# Fitting a Nanobody to a NUDIX Hydrolase

The site on this NUDIX hydrolase from Bacillota posed a problem of mixed chemistry. Its strands and loops displayed aromatic and aliphatic side chains alongside charged and polar ones. A binder for such a surface must bury nonpolar groups without leaving polar groups stripped of water and short of partners.

Target sequence: MEKDSSYQLNQQGFRYKAAAIIIEQGTVAFMTNPDEDYYYPLGGAVQLGESSEAAVKHEVLEETGQAYKIDRLLFVHENFFKPDSGQLAGLNCHEISIYYLMTSKGHQFPSLSDDEAAE

Starting nanobody: QVQLQESGGGLVQAGGSLRLSCAASGSTSNIFLTGWYRQAPGKLRELVAAILSTGITLYADSVKGRFTISRDNAKNTVYLQMNSLKAEDTAVYYCNALVFGGEGLPVYWGQGTQVTVSS

All structures and binding outcomes here were computed predictions, never assay measurements. Numbering runs sequentially along each chain rather than following an antibody scheme.

Initially, the binder's CDR3 loop lay against target Phe30, Tyr38, Tyr39 and their neighbors, while CDR1 and CDR2 both reached target Phe75. Each mutant was made from the best design so far, the incumbent, and compared with it. All changes were in the binder.

## 1. F32W and P106A

Predicted annotation for F32W with P106A: strongly affinity-reducing. Binder Phe32 had rested against target Ile21, Phe30 and Phe75, and binder Pro106 against target Tyr38. The mutant could not be placed reliably, so crowding by tryptophan and loosening of CDR3 remained conjectures.

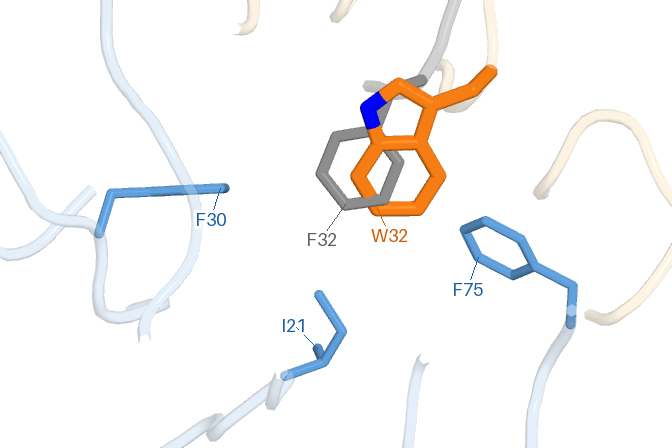
F32W beside target Ile21, Phe30 and Phe75, with the old side chain gray, the new one orange and target residues blue. Each close-up shows one of several predicted models, with close polar atoms joined by dashes; the text counts only contacts that most of the models share.

## 2. F100L and E103W

Introducing F100L and E103W gave a decline in predicted binding. Binder Phe100 had contacted target Phe75, His77 and Tyr99, while binder Glu103 formed a salt bridge with target Arg15. No dependable pose emerged, but losing either the ring or the charge could have been costly.

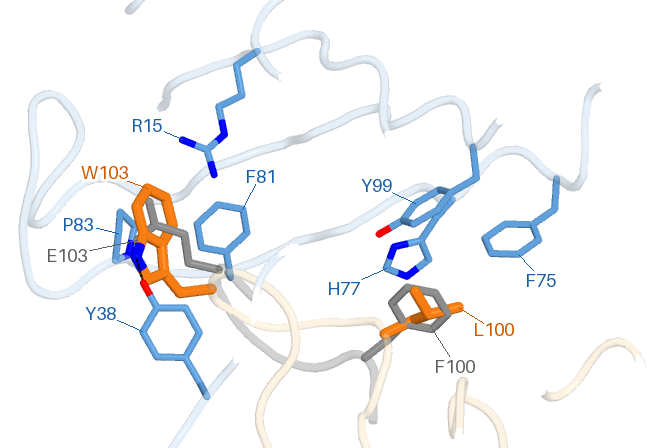
F100L and E103W among target Arg15, Tyr38, Phe75, His77, Phe81 and Tyr99.

## 3. Y59L and L98R

The Y59L/L98R mutant was dropped, being predicted to bind worse. Binder Tyr59 had only grazed target Gly26, whereas binder Leu98 lay against target Phe30, Tyr39 and Glu119. Burying arginine's charge there may have been unfavorable, although the mutant's placement was uncertain.

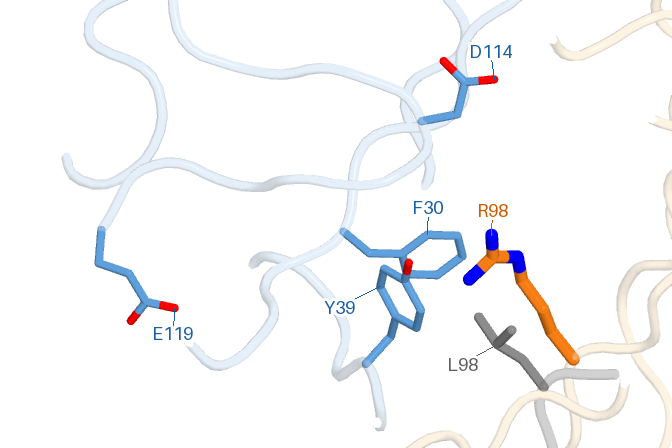
L98R near target Phe30, Tyr39, Asp114 and Glu119.

## 4. E103H and G104V

E103H with G104V was classed as sharply reducing predicted affinity. Both original residues had made backbone hydrogen bonds to target Tyr38, and the mutant had no trustworthy pose. Histidine removed the charge facing target Arg15, and valine may have resisted a loop conformation open to glycine.

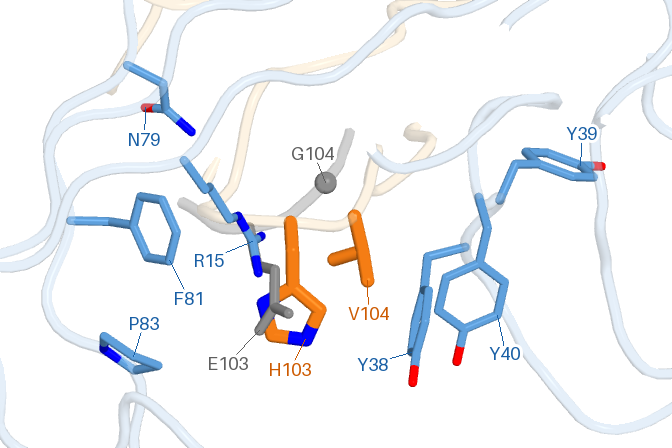
E103H and G104V near target Arg15, Tyr38, Tyr39 and Phe81.

## 5. Y59S and F100Y

Making Y59S and F100Y brought a fall in modelled binding. Binder Ser59 still just brushed target Gly26. Binder Tyr100 kept target His77 but lost target Phe75 and Tyr99, the latter now touched by binder Phe32. The added hydroxyl may have displaced the ring from its aromatic neighbors.

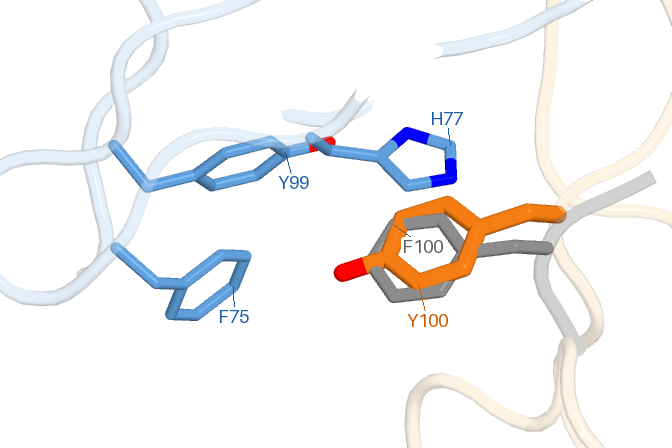
F100Y beside target Phe75, His77 and Tyr99.

## 6. L58H and P106G

The L58H/P106G mutant was discarded, with far weaker predicted binding. Binder Leu58 had covered target Ile23, Gly26 and Val28, a nonpolar patch probably less suited to histidine. Glycine also removed the proline ring that had met target Tyr38. The new arrangement was too uncertain to interpret.

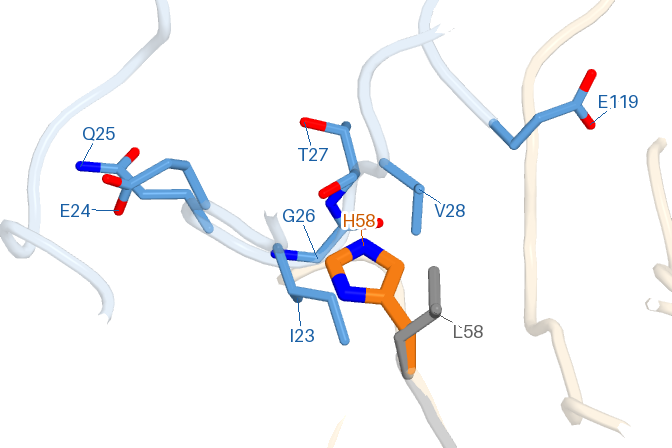
L58H, overlaid on the incumbent's pose, near target Ile23, Gly26 and Val28.

## 7. P106L and V107K

Predicted annotation for P106L with V107K: affinity-enhancing. Binder Leu106 preserved the contact with target Tyr38. Binder Lys107 gave up valine's backbone hydrogen bond and packing with target Asp37, but gained a hydrogen bond to target Tyr39 and a salt bridge with target Glu119. The exchange may have helped, though leucine could also have contributed. Both changes entered the incumbent.

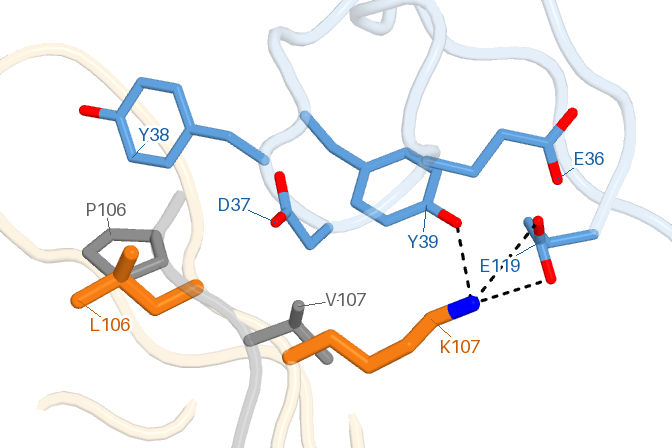
P106L and V107K near target Asp37, Tyr38, Tyr39 and Glu119.

## 8. L105I and K107E

Introducing L105I and K107E improved predicted binding, and both were retained. Binder Ile105 kept leucine's packing against target Phe30, Tyr39 and Pro41, and its backbone hydrogen bond with Tyr39. Binder Glu107 touched target Tyr39 and Glu119 without a salt bridge, so that charge pair was apparently dispensable.

The nanobody also shifted. Its framework Leu47 gained packing with target Ile23 and a backbone hydrogen bond with target Gly26, while binder Phe32 lost target Ile21 and Phe30. The benefit may have come from this reseating.

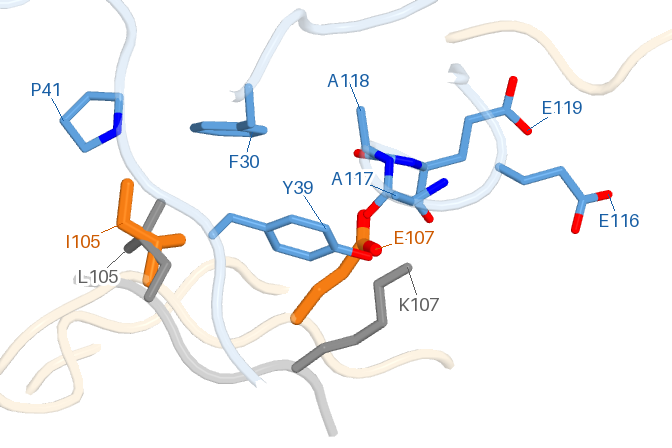
L105I and K107E beside target Phe30, Tyr39, Pro41 and Glu119.

## 9. F32V and I105V

The F32V/I105V mutant was rejected for poorer computed binding. Binder Val32 still met target Phe75, and binder Val105 kept all of isoleucine's partners. The contacts therefore did not explain the decline, though smaller side chains generally bury less surface.

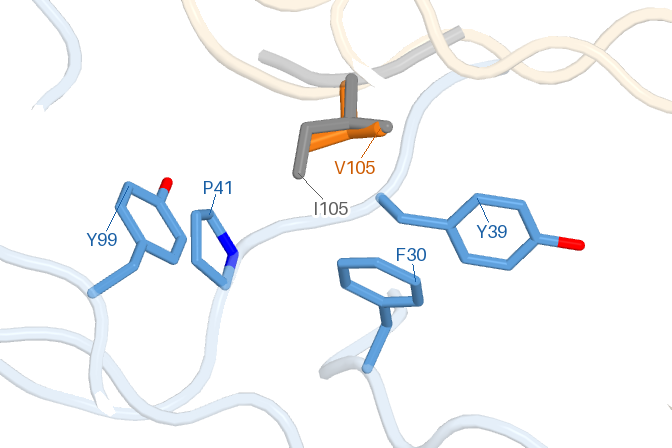
I105V among target Phe30, Tyr39, Pro41 and Tyr99.

## 10. F100H and I105L

F100H with I105L was rated strongly affinity-reducing in the prediction. No convincing complex was obtained. Leucine at binder position 105 had fitted against target Phe30, Tyr39 and Pro41 in earlier designs, so suspicion fell on the polar histidine, which replaced the phenyl ring beside target Phe75, His77 and Tyr99.

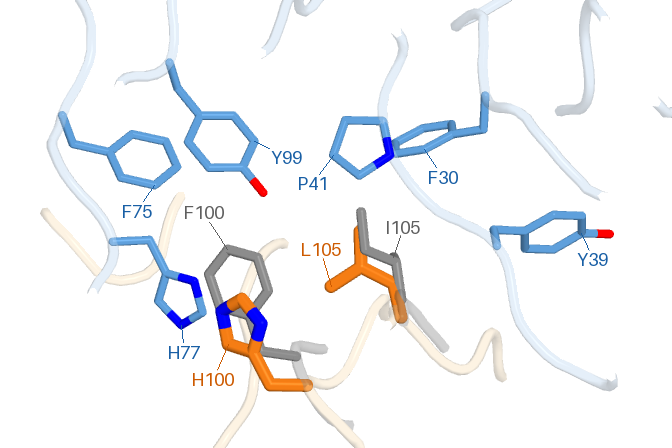
F100H and I105L among target Phe30, Tyr39, Pro41, Phe75, His77 and Tyr99.

## 11. L98W and F100I

Making L98W and F100I produced a steep decline in predicted binding. Binder Trp98 reached target Tyr39 as well as Phe30, and binder Ile100 kept phenylalanine's partners. However, the nanobody moved, and its Leu47 lost the contact with target Ile23 and the hydrogen bond with target Gly26. Tryptophan's bulk may have levered the framework away.

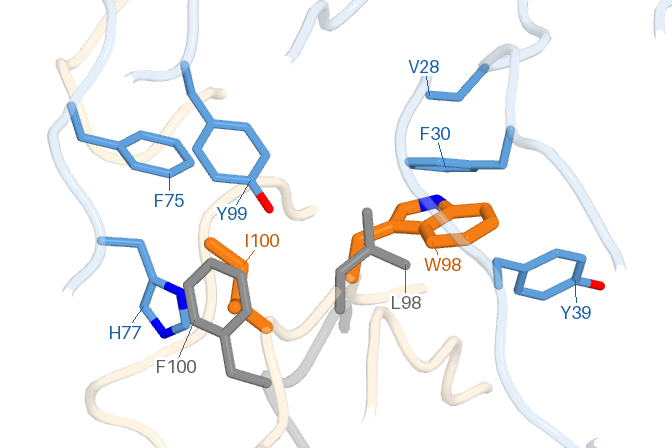
L98W and F100I near target Phe30, Tyr39, Phe75, His77 and Tyr99.

## 12. T54V and F100W

The T54V/F100W mutant was dropped, being expected to bind far worse. Binder Val54 settled on target Phe75, which threonine had only skimmed, and binder Trp100 retained target Phe75, His77 and Tyr99. Again the pose changed, separating binder Leu47 from target Ile23 and Gly26. Accommodating the larger ring may have cost that distant anchor.

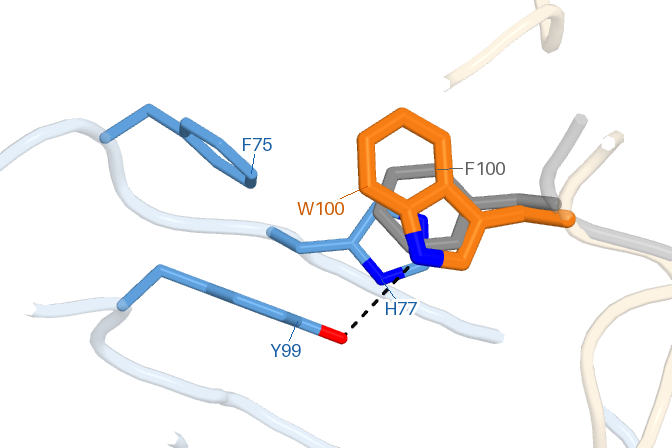
F100W beside target Phe75, His77 and Tyr99.

## 13. L52V and G104R

Predicted annotation for L52V with G104R: affinity-enhancing. Binder Val52 stayed against target Leu74 and Phe75, while nearby binder Thr54 gained a hydrogen bond to the Leu74 backbone and packing with Phe75. Binder Arg104 lay against target Tyr38, which glycine had scarcely reached in the incumbent, and binder Glu103 recovered its salt bridge with target Arg15. Valine perhaps let CDR2 approach more closely, while arginine offered the tyrosine ring a long surface. Both changes were carried forward.

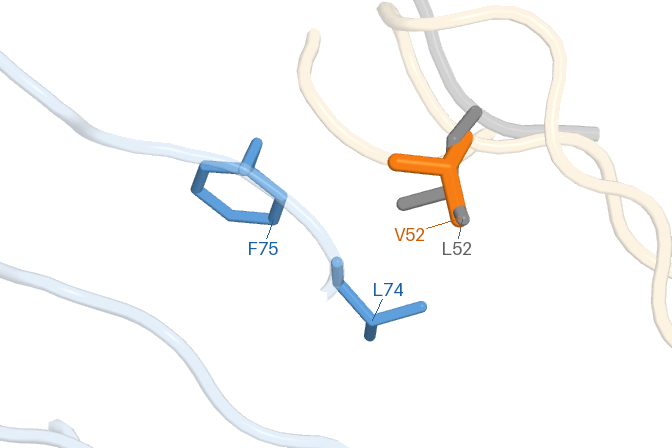
L52V beside target Leu74 and Phe75.

## 14. F100K and I105V

Introducing F100K and I105V lowered modelled binding. Binder Lys100 touched target Pro41 and His77 and formed a salt bridge with target Glu95, but abandoned target Phe75 and Tyr99. Binder Val105 added target Tyr40, while binder Glu107 lost a hydrogen bond to target Tyr39. The new charge pair apparently did not repay these losses.

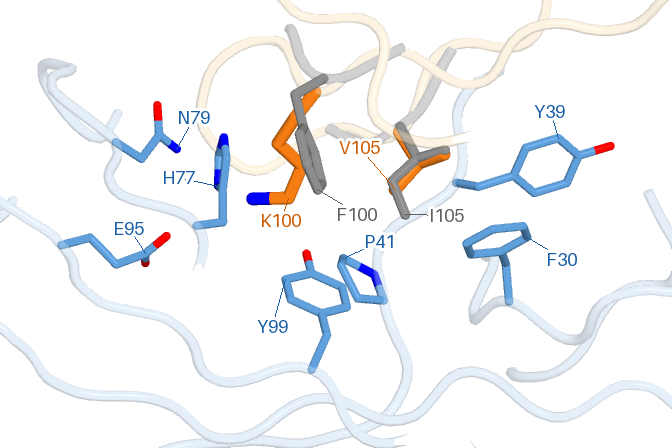
F100K and I105V near target Phe30, Tyr39, Pro41, His77, Glu95 and Tyr99.

## 15. S53P and L98Y

The S53P/L98Y mutant was kept as the incumbent, being predicted to bind better. Binder Pro53 met target Phe75, where serine had made no lasting contact, and binder Tyr98 remained on target Phe30. Binder Phe32 also regained target Phe30, and binder Leu33 reached target Val28. Broader nonpolar packing was a plausible cause, although neither change was tested alone.

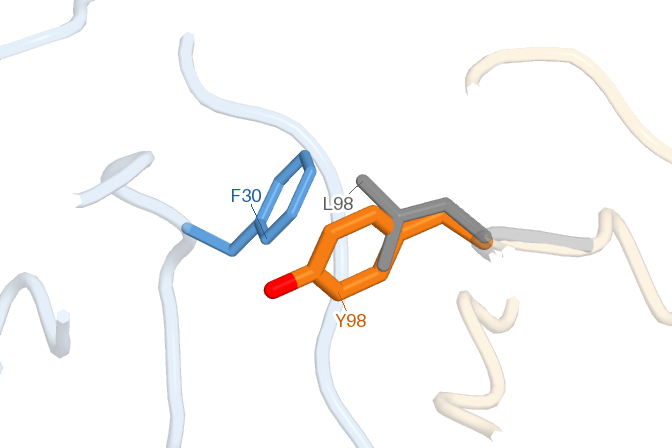
L98Y beside target Phe30.

## 16. L33A and I56F

L33A with I56F was classed as greatly reducing predicted affinity. Binder Phe56 extended from target Leu74 to Arg72 and Leu101, but binder Ala33 no longer reached target Val28. Binder Phe32, Val52 and Pro53 also lost target Phe30, Leu74 and Phe75, respectively. Either the shortened side chain or the added ring could have unsettled CDR1 and CDR2.

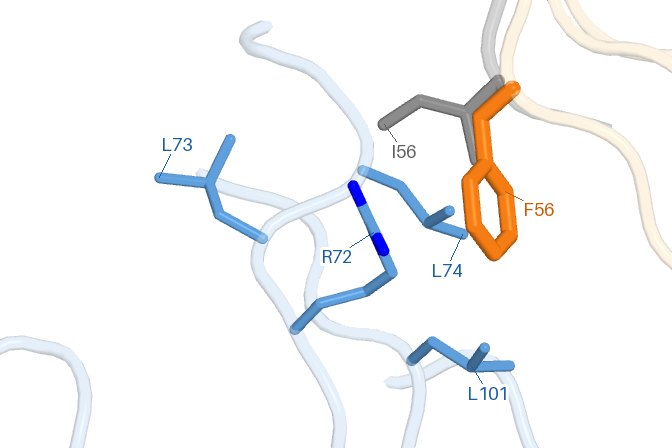
I56F near target Arg72, Leu73, Leu74 and Leu101.

## What the target wants from a binder

Mutant 15 was the best design, with a confidently modelled interface and far better predicted binding than the start. It carried L52V, S53P, L98Y, G104R, L105I, P106L and V107E.

Final nanobody: QVQLQESGGGLVQAGGSLRLSCAASGSTSNIFLTGWYRQAPGKLRELVAAIVPTGITLYADSVKGRFTISRDNAKNTVYLQMNSLKAEDTAVYYCNAYVFGGERILEYWGQGTQVTVSS

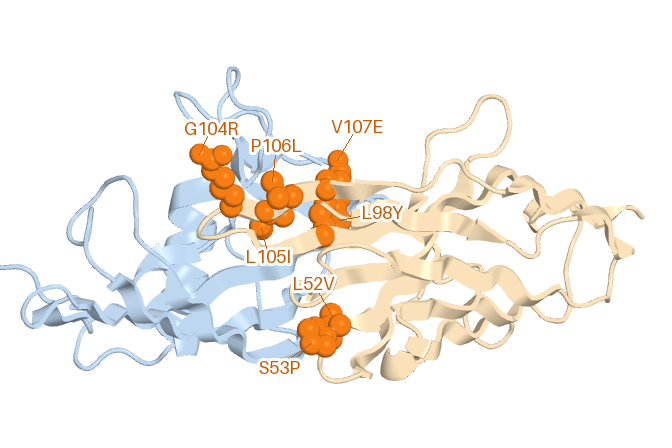
The final complex, with the target pale blue, the binder pale orange and side chains that differ from the start as orange spheres.

Because changes came in pairs, preferences at single positions remain inferences. In CDR3, the predictions favored Phe100 against target Phe75, His77 and Tyr99, Tyr98 against target Phe30, and Ile105 with its backbone bonded to target Tyr39. Around this core, they favored an acidic residue at 103 facing target Arg15 and arginine at 104 along target Tyr38. Binder position 107 accepted either charge.

Outside CDR3, the predictions favored nonpolar coverage: binder Phe32 on target Phe30 and Phe75, binder Leu33 on target Val28, and binder Val52, Pro53 and Ile56 over target Leu74 and Phe75. Hydrogen bonds from binder Thr54 and the Leu47 backbone to the target's main chain completed the fit.

The predictions disfavored every mutant that replaced binder Phe100, as well as those with arginine or tryptophan at 98 or valine at 105. They also disfavored designs in which a bulkier side chain kept or gained local contacts while established ones were lost elsewhere.